# Side-chain swaps in a nanobody directed at Alba

Alba is an archaeal DNA/RNA-binding protein, and the target here was a sequence from Thermoprotei that may represent one domain of it. The site was largely helical, a hydrophobic patch bordered by charged and polar side chains.

Target sequence: MSMEESRITIGNKPILDYIVSIAILFNQGVKRIVIRGKGDNISKAVAVYNAIKERMGDAVKLSDVRIGSENRKGKLTSFIEIVIERIM

Starting nanobody (VHH): EVQLVESGGGLVQAGGSLRLFCAASGFTLSDYDVAWLRQAPGKRREWVALISRDGSTYYADSVKDRFTISRDNAKNTVSLQMNSLKPEDTAIYFCARISDSLDVLWGQGTQVTVSS

Predicted structure:
């Protein structure tokens, strides 16, 4: 069992899917979750974070925000990683 | 005593149907989002169906058009109708209550085994 970190990559599923997935991971004891969005999914990654923060309030902490680009076979794609932690 | 209890699992042949039930005691189930999840041998627990408190339903791609989640407020239950079952649907199925603050309450799970 991993008590450190898990990663959720944002795709075309509804936002509620990601919120429920995050809730379940925290409940299973994961301490840190990285919400990753690339390209057109960057804004959706932010929307997922906003929804988590609205519902959890002070029970969740924004630990880091990472932005950049990755090169995949000559194509640059922008990304965001939003790191959140469960506060007991 | 706040509880969720799953029932309705069992052994069924491929192509068959099964209906799972999730009964709540100690609270009103319709005040919460409720999900069905499953855990197959050697795999992580994954959600398969969700009914939100407003009645909207959502499904994982792997079960879409075969599974139907529904709520019976009078009985304080949520159910999962599973049609056209496949061997890969074999798993322990769990009901989960998800609060506004994203706290999760689990049941103990019910085994579904689909034989070929």
């Amino acid at each position: 069992m991993s008590m450190e970190e898990s990663r959720i990559t944002i795709g075309n599923k509804p936002i509620l899917d990601y919120i429920v997935s995050i809730a379940i991971l925290f409940n299973q004891g994961v301490k840190r979750i990285v919400i990753r969005g690339k390209g057109d999914n960057i804004s959706k990654a932010v929307a997922v974070y906003n929804a988590i923060k609205e519902r959890m309030g002070d029970a969740v902490k924004l630990s880091d925000v990472r932005i950049g680009s990755e090169n995949r076979k000559g194509k640059l794609t922008s990304f965001i990683e939003i790191v959140i932690e469960r506060i007991m | 005593e706040v509880q969720l209890v799953e029932s309705g699992g069992g052994l069924v042949q491929a192509g068959g149907s099964l209906r799972l039930f999730c009964a709540a005691s100690g609270f009103t189930l319709s005040d919460y989002d409720v999900a069905w999840l499953r855990q197959a041998p050697g795999k992580r627990r994954e959600w398969v169906a969700l009914i939100s408190r407003d009645g909207s339903t959502y499904y994982a791609d792997s079960v879409k058009d075969r599974f139907t989640i529904s709520r019976d407020n009078a009985k304080n239950t949520v159910s999962l109708q599973m049609n056209s079952l496949k061997p890969e649907d074999t798993a322990i199925y769990f009901c989960a209550r998800i609060s506004d603050s994203l706290d999760v309450l689990w049941g103990q799970g019910t085994q579904v085994t689909v034989s070929s």

All structures and binding outcomes were computational estimates, and none was measured. Residues are numbered sequentially along each chain, without an antibody numbering scheme.

In the starting model, the nanobody's CDR2 lay against Alba Pro14, Leu16 and Val20, while CDR3 covered Ile19, Val20, Ala23, Asn27, Arg55 and Met56. The framework met Alba Asp17, Ile24 and Asn27. A script chose the swaps, all in the nanobody, and each candidate was built on the best design so far.

## p.Val104Tyr

Val104 in CDR3 rested on Alba Ala23 and Asn27, with a backbone hydrogen bond to the latter. Computationally, the binder carrying p.Val104Tyr bound far less favorably than the starting design. No reliable pose emerged, possibly because tyrosine was too large to sit so close to the target helix.

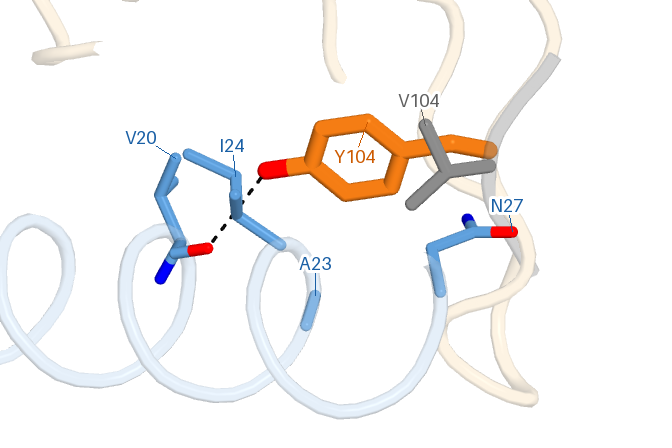
The p.Val104Tyr swap, with the old side chain in gray, the new one in orange, and Alba Val20, Ala23, Ile24 and Asn27 in blue. Each close-up shows one of several predicted models, with close polar atoms joined by dashes; the text counts only contacts that most of the models share.

## p.Tyr58Leu/p.Ser101Thr/p.Leu102Gly

Tyr58 in CDR2 lay against Alba Pro14 and Leu16. In CDR3, Ser101 grazed Alba Arg55 and Met56, while Leu102 nestled among those two, Ile19 and Ala23. The variant had much lower predicted affinity than the starting design and could not be placed with confidence. Removing the leucine side chain was a plausible cause, although it was not tested alone.

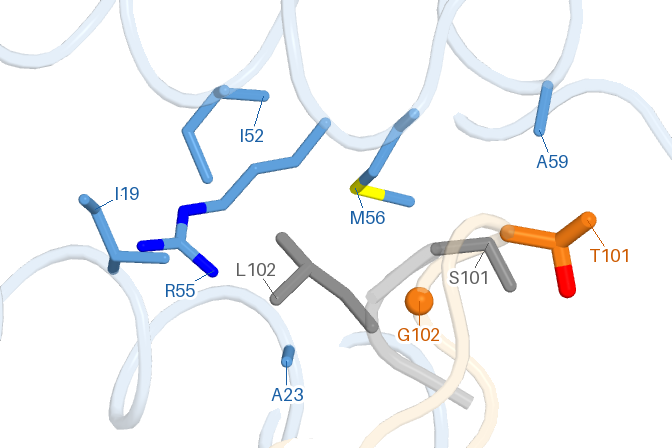
The p.Ser101Thr/p.Leu102Gly swaps near Alba Ile19, Ala23, Arg55 and Met56.

## p.Asp100Pro

Asp100 in CDR3 made only marginal contact with Alba Arg55. With p.Asp100Pro, modelled affinity slipped. Proline kept that marginal contact, and nanobody Trp47 gained packing against Alba Val20, so the contacts did not explain the decline. The rigid ring may have constrained the loop unfavorably.

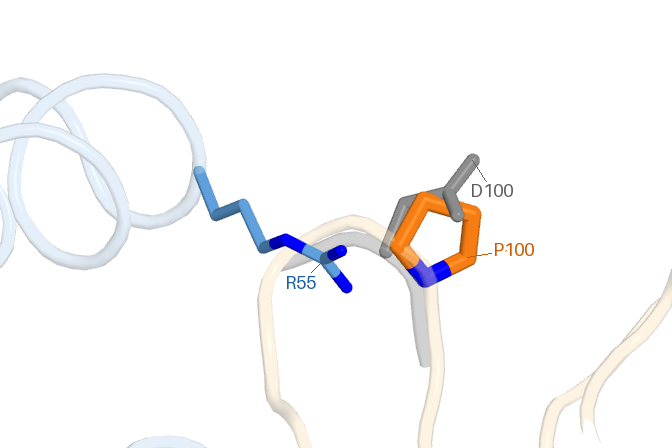
The p.Asp100Pro swap beside Alba Arg55.

## p.Ser52Thr/p.Tyr58Phe/p.Asp103Asn

In CDR2, Ser52 had no consistent target contact and Tyr58 met Alba Pro14 and Leu16. Asp103 in CDR3 formed a salt bridge with Alba Arg86. Computationally, this candidate bound more favorably than the starting design, and all three swaps were carried forward.

Thr52 now brushed Alba Leu16, Phe58 packed against it, and Asn103 hydrogen-bonded to Alba Arg86. Nanobody Asp33 lost its salt bridge with Alba Arg55. A less polar surface around the target leucine may have helped, but no single swap could be credited.

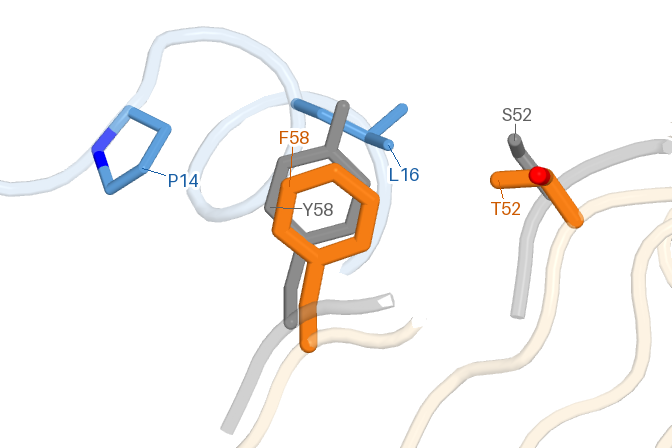
The p.Ser52Thr/p.Tyr58Phe swaps near Alba Pro14 and Leu16.

## p.Ser101Gly

Ser101 lay just within reach of Alba Arg55 and Met56. The p.Ser101Gly variant had much lower predicted affinity than the best design so far. Its contacts were unchanged and offered no explanation, although glycine may have loosened the loop that presented nanobody Leu102.

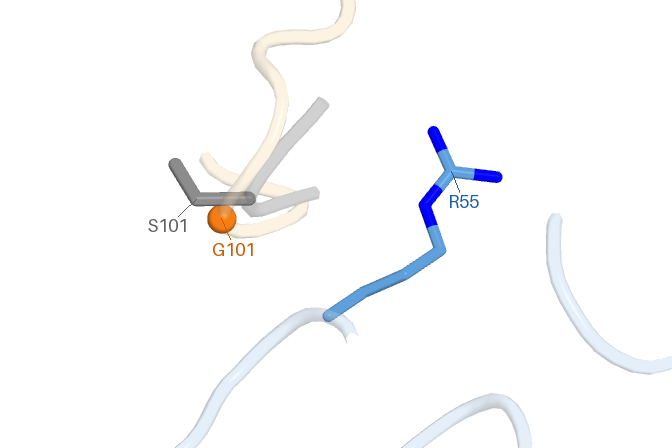
The p.Ser101Gly swap beside Alba Arg55.

## p.Ile98Phe

Ile98 in CDR3 sat against Alba Val20. With p.Ile98Phe, modelled affinity fell steeply. Phenylalanine reached Alba Ala23 and Ile24 as well as Val20, so broader contact did not mean a better fit. The ring may have crowded the helix face on which neighboring nanobody residues also rested.

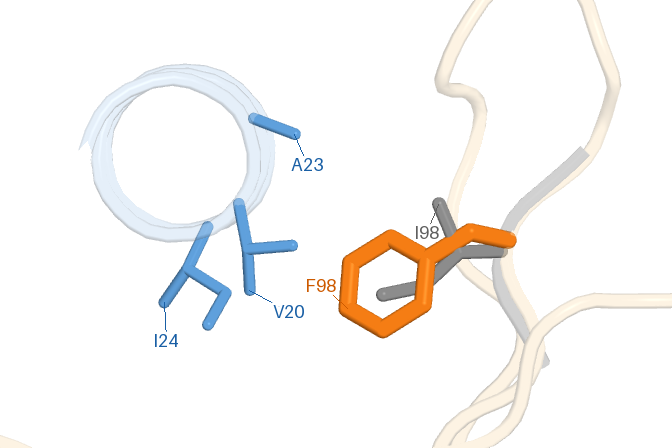
The p.Ile98Phe swap with Alba Val20, Ala23 and Ile24.

## p.Thr52Tyr/p.Asp100Tyr/p.Ser101Glu

Thr52 skimmed Alba Leu16, Asp100 now had a backbone hydrogen bond to Alba Arg55, and Ser101 grazed Alba Arg55 and Met56. Computationally, the candidate bound comparably to the best design so far, and it was not adopted.

Tyr52 packed against Alba Leu16 and hydrogen-bonded to Asp17, while Tyr100 lay on Alba Arg55 and hydrogen-bonded to Glu54. Glu101 stayed peripheral. However, nanobody Leu50 and Phe58 both lost their packing against Alba Leu16, with Phe58 shifting to Alba Asp17. Gains and losses may have cancelled.

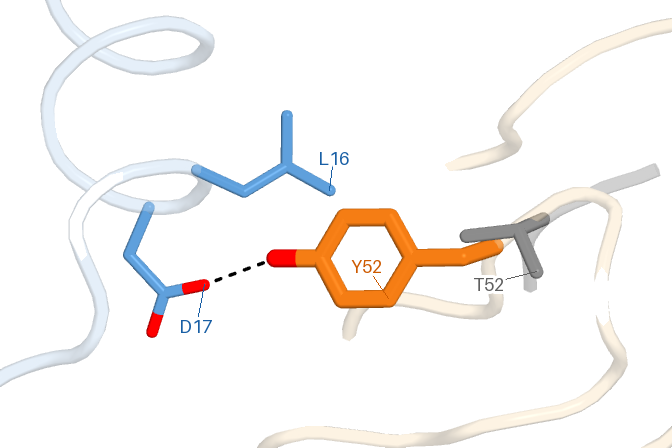
The p.Thr52Tyr swap near Alba Leu16 and Asp17.

## p.Phe58Tyr/p.Ser101Gly/p.Leu102Val

Phe58 rested on Alba Leu16, and Ser101 lightly touched Alba Arg55 and Met56. Leu102 occupied the cluster of Alba Ile19, Ala23, Arg55 and Met56, with a backbone hydrogen bond to Alba Asn27. Predicted affinity was much lower for this variant, and its pose was uncertain. The glycine swap had already been damaging alone, so the cost of the shorter valine could not be judged.

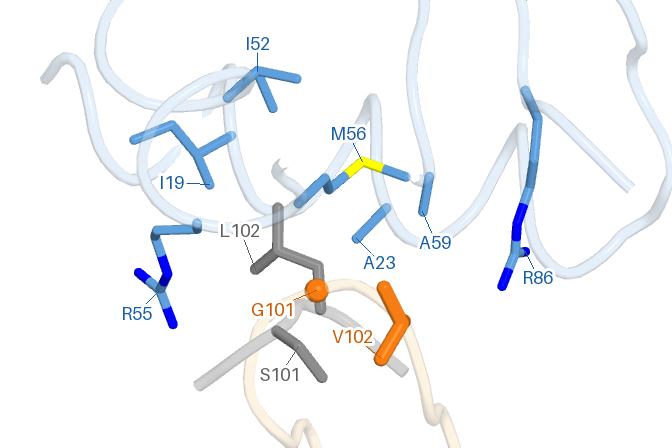
The p.Ser101Gly/p.Leu102Val swaps, laid onto the earlier design's pose, near Alba Ile19, Ala23, Arg55 and Met56.

## p.Ser101Arg

Ser101 had only glancing contact with Alba Arg55 and Met56. With p.Ser101Arg, modelled affinity was preserved, and serine stayed in the design. Arginine donated a hydrogen bond to the backbone of Alba Arg55, a gain perhaps offset by bringing two positive side chains together.

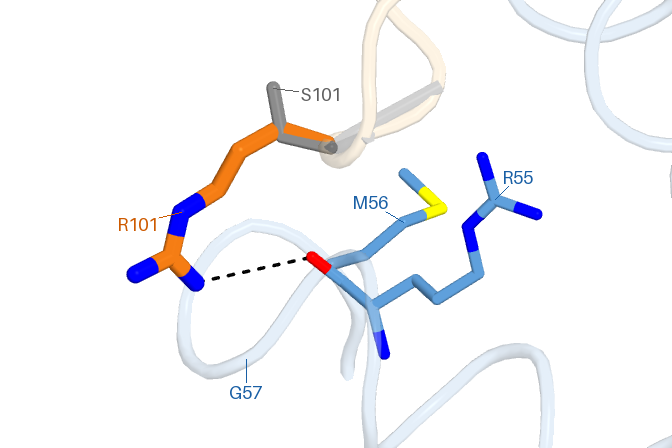
The p.Ser101Arg swap with Alba Arg55, Met56 and Gly57.

## p.Ser101Asn

The same serine, at the fringe of Alba Arg55 and Met56, was next replaced with asparagine. Computationally, this binder bound more favorably than the best design so far, and the swap was carried forward. The contacts remained slight and did not account for the gain. Asparagine is common in turns and may have suited the local shape of CDR3.

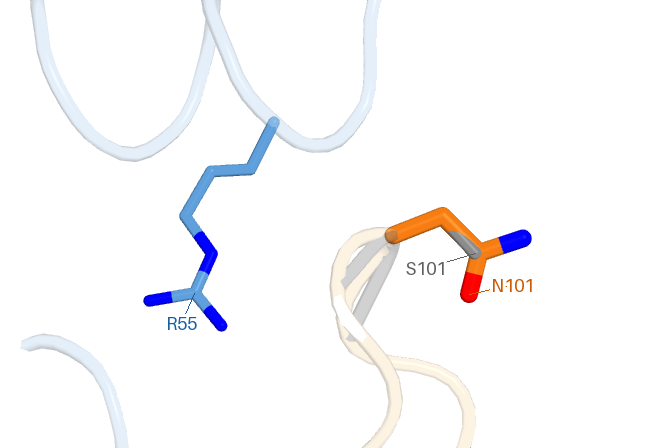
The p.Ser101Asn swap beside Alba Arg55.

## p.Leu50Phe/p.Thr52Asn/p.Asn101Ile

Leu50 in CDR2 packed against Alba Leu16 and Val20, Thr52 brushed Alba Leu16, and Asn101 skirted Alba Arg55 and Met56. The variant had much lower predicted affinity. Phe50 and Ile101 kept the same partners, but Asn52 had no steady contact. Nanobody Arg45 also lost its packing against Alba Gln28, and Asp100 its backbone bond to Alba Arg55. These distant losses suggested a shift in how the nanobody sat, which could not be assigned to one swap.

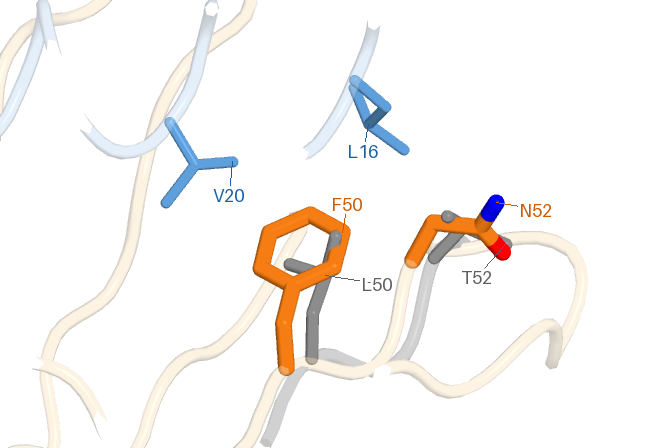
The p.Leu50Phe/p.Thr52Asn swaps near Alba Leu16 and Val20.

## p.Ser99Asp

Ser99 in CDR3 scarcely reached Alba Arg55. With p.Ser99Asp, modelled affinity slipped, even though Asp99 formed a backbone hydrogen bond to that arginine. No salt bridge appeared, so the carboxylate may have paid a desolvation cost with little return.

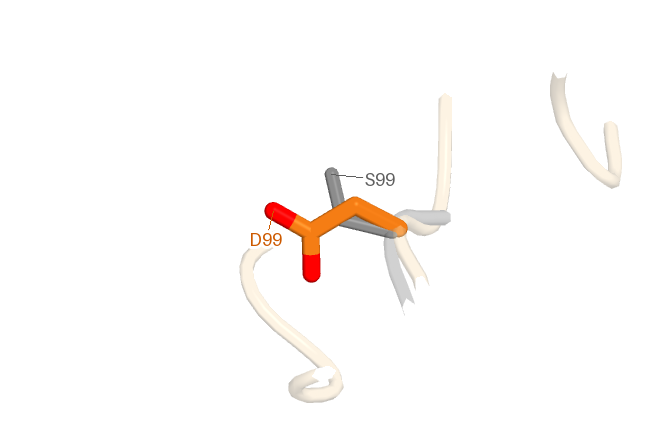
The p.Ser99Asp swap, with no Alba residue near enough to be drawn.

## p.Asp33Asn/p.Thr52Ile/p.Leu102Ile

Asp33 in CDR1 grazed Alba Arg55, and Thr52 grazed Alba Leu16. Leu102 sat among Alba Ile19, Ala23, Arg55 and Met56. Computationally, the candidate bound far less favorably than the best design so far, and no dependable pose was found. Isoleucine branches closer to the backbone than leucine and may have fitted position 102 poorly, although the other swaps could also have been responsible.

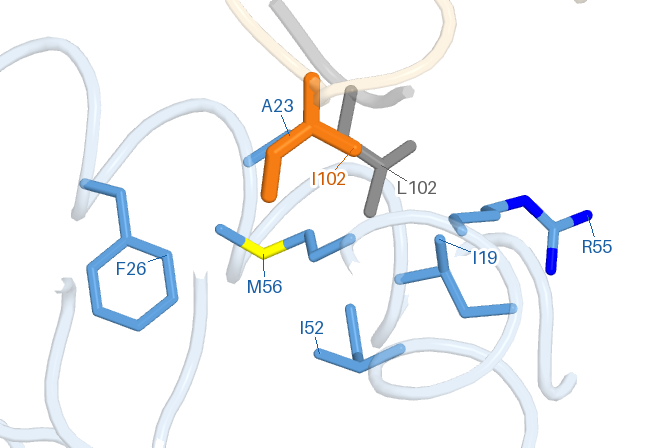
The p.Leu102Ile swap near Alba Ile19, Ala23, Arg55 and Met56.

## p.Ile98Leu/p.Asp100Leu/p.Leu102Gln

Ile98 met Alba Val20, Asp100 made its backbone bond to Alba Arg55, and Leu102 lay in the cluster around Alba Ile19 and Met56. Predicted affinity was much lower for this variant, whose placement was unresolved. A polar glutamine in a largely hydrophobic niche was a likely liability, though its effect was not isolated.

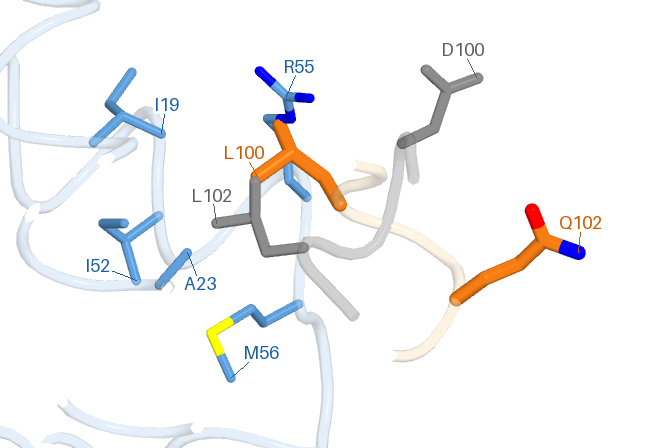
The p.Asp100Leu/p.Leu102Gln swaps, laid onto the earlier design's pose, near Alba Ile19, Ala23, Arg55 and Met56.

## p.Asp100Ser

Asp100 engaged Alba Arg55 through a backbone hydrogen bond. With p.Asp100Ser, modelled affinity declined. Serine lost the bond and kept only faint contact, suggesting that the aspartate side chain had helped position the backbone or had complemented the arginine's charge.

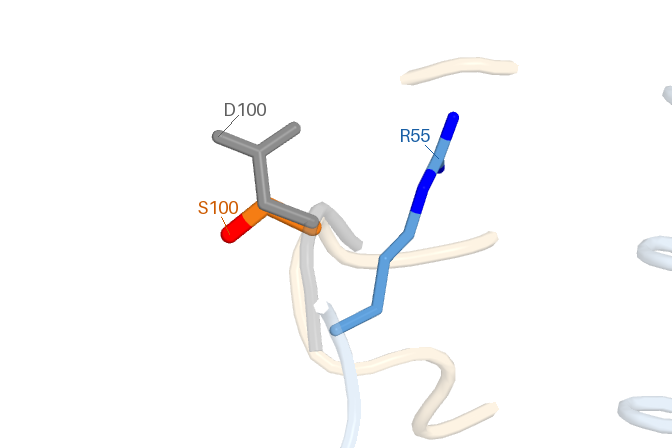
The p.Asp100Ser swap beside Alba Arg55.

## p.Thr52Phe

Thr52 lay at the edge of Alba Leu16. Computationally, the binder carrying p.Thr52Phe bound far less favorably than the best design so far, and it had no trustworthy pose. Bulk alone was an incomplete explanation, because tyrosine had been tolerated here alongside other swaps. Phenylalanine may have imposed similar crowding without the hydroxyl that bonded to Alba Asp17.

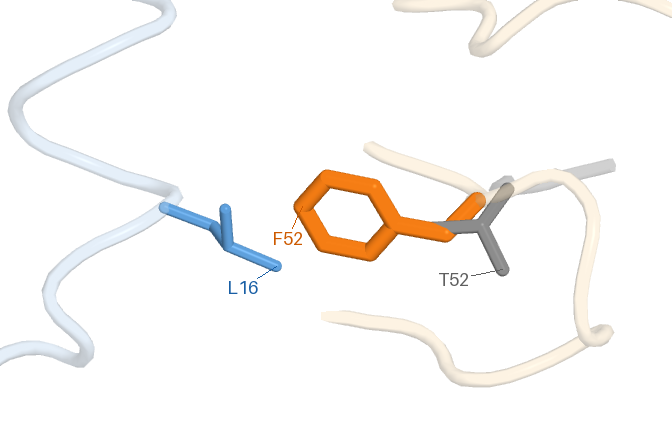
The p.Thr52Phe swap beside Alba Leu16.

## p.Asp100Thr

Asp100, with its backbone bond to Alba Arg55, was next exchanged for threonine. This variant had lower predicted affinity. As with serine, the bond gave way to a slight contact, and new packing of nanobody Arg44 against Alba Leu25 apparently did not compensate.

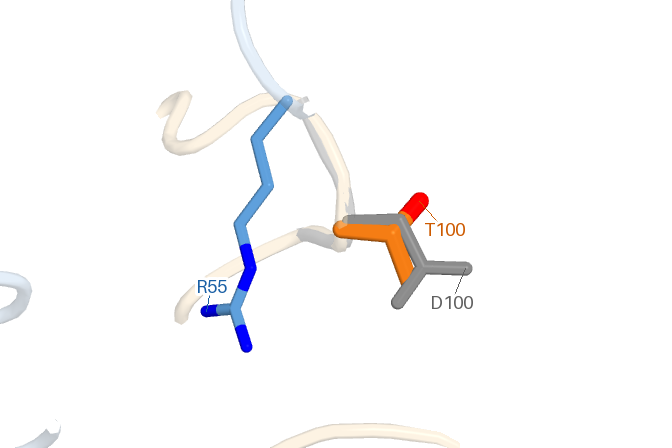
The p.Asp100Thr swap beside Alba Arg55.

## p.Ser99Ala/p.Asp100Asn/p.Leu102Gly

Ser99 brushed Alba Arg55, Asp100 hydrogen-bonded to it, and Leu102 packed between it and Alba Ile19, Ala23 and Met56. With these swaps, modelled affinity dropped sharply, and the complex could not be predicted reliably. Both candidates with glycine at position 102 thus fared badly, consistent with a need for hydrophobic bulk there, although both carried other changes.

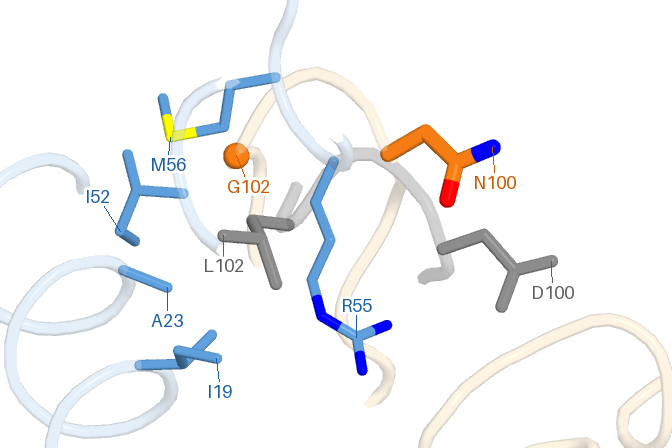
The p.Asp100Asn/p.Leu102Gly swaps near Alba Ile19, Ala23, Arg55 and Met56.

## p.Phe58Arg

In the best design so far, Phe58 lay against Alba Pro14 and Leu16. Computationally, the binder carrying p.Phe58Arg bound far more favorably, and the swap was kept.

Arginine still packed against Alba Pro14 and added a salt bridge with Alba Asp17. Its aliphatic stem and charged tip probably suited this boundary between nonpolar and acidic surface. Framework contacts also shifted: nanobody Arg44 gained packing against Alba Val30, and Trp47 against Alba Ser21. Nanobody Arg45 exchanged packing against Alba Gln28 for a backbone hydrogen bond, and Trp106 no longer rested on Alba Ile24.

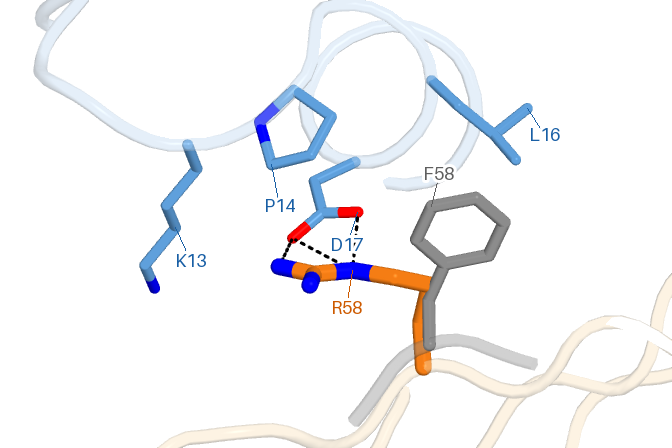
The p.Phe58Arg swap with Alba Lys13, Pro14, Leu16 and Asp17.

## The resulting design and the preferences of Alba

The best design overall carried p.Ser52Thr/p.Tyr58Arg/p.Ser101Asn/p.Asp103Asn relative to the start. It was predicted to bind far more favorably than the starting nanobody, with a confidently modelled interface.

Final sequence: EVQLVESGGGLVQAGGSLRLFCAASGFTLSDYDVAWLRQAPGKRREWVALITRDGSTRYADSVKDRFTISRDNAKNTVSLQMNSLKPEDTAIYFCARISDNLNVLWGQGTQVTVSS

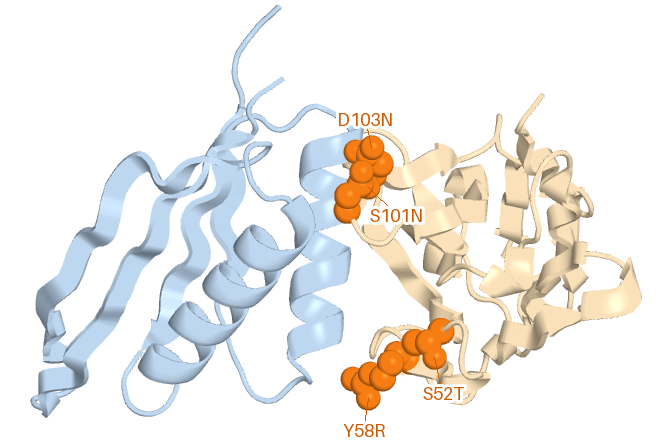
The whole final complex, with Alba in pale blue, the nanobody in pale orange, and side chains that differ from the start as orange spheres.

The predictions favored medium-sized aliphatic side chains over Alba's hydrophobic patch. Nanobody Leu50 covered Alba Leu16 and Val20, Ile98 met Alba Val20, Val104 met Alba Ala23, and Leu102 lay among Alba Ile19, Ala23, Arg55 and Met56. Framework Leu37, Arg44, Arg45, Trp47 and Trp106 extended the interface but were never varied.

At the rim, the predictions favored polar residues, most clearly arginine at nanobody position 58, opposite Alba Asp17. Near Alba Arg55, they preferred nanobody Ser99, Asp100 and Asn101, the first two of which made backbone hydrogen bonds to that arginine in the final model. Nanobody Thr52 and Asn103 were supported only as part of a combined change.

The models disfavored tyrosine at nanobody position 104, phenylalanine at 52 or 98, glycine at 101, aspartate at 99, and proline, serine or threonine at 100. Every candidate that replaced Leu102 also did much worse, though always with accompanying swaps. Overall, they favored keeping the aliphatic center at its original size and matching the acidic edge of the site with a positive charge.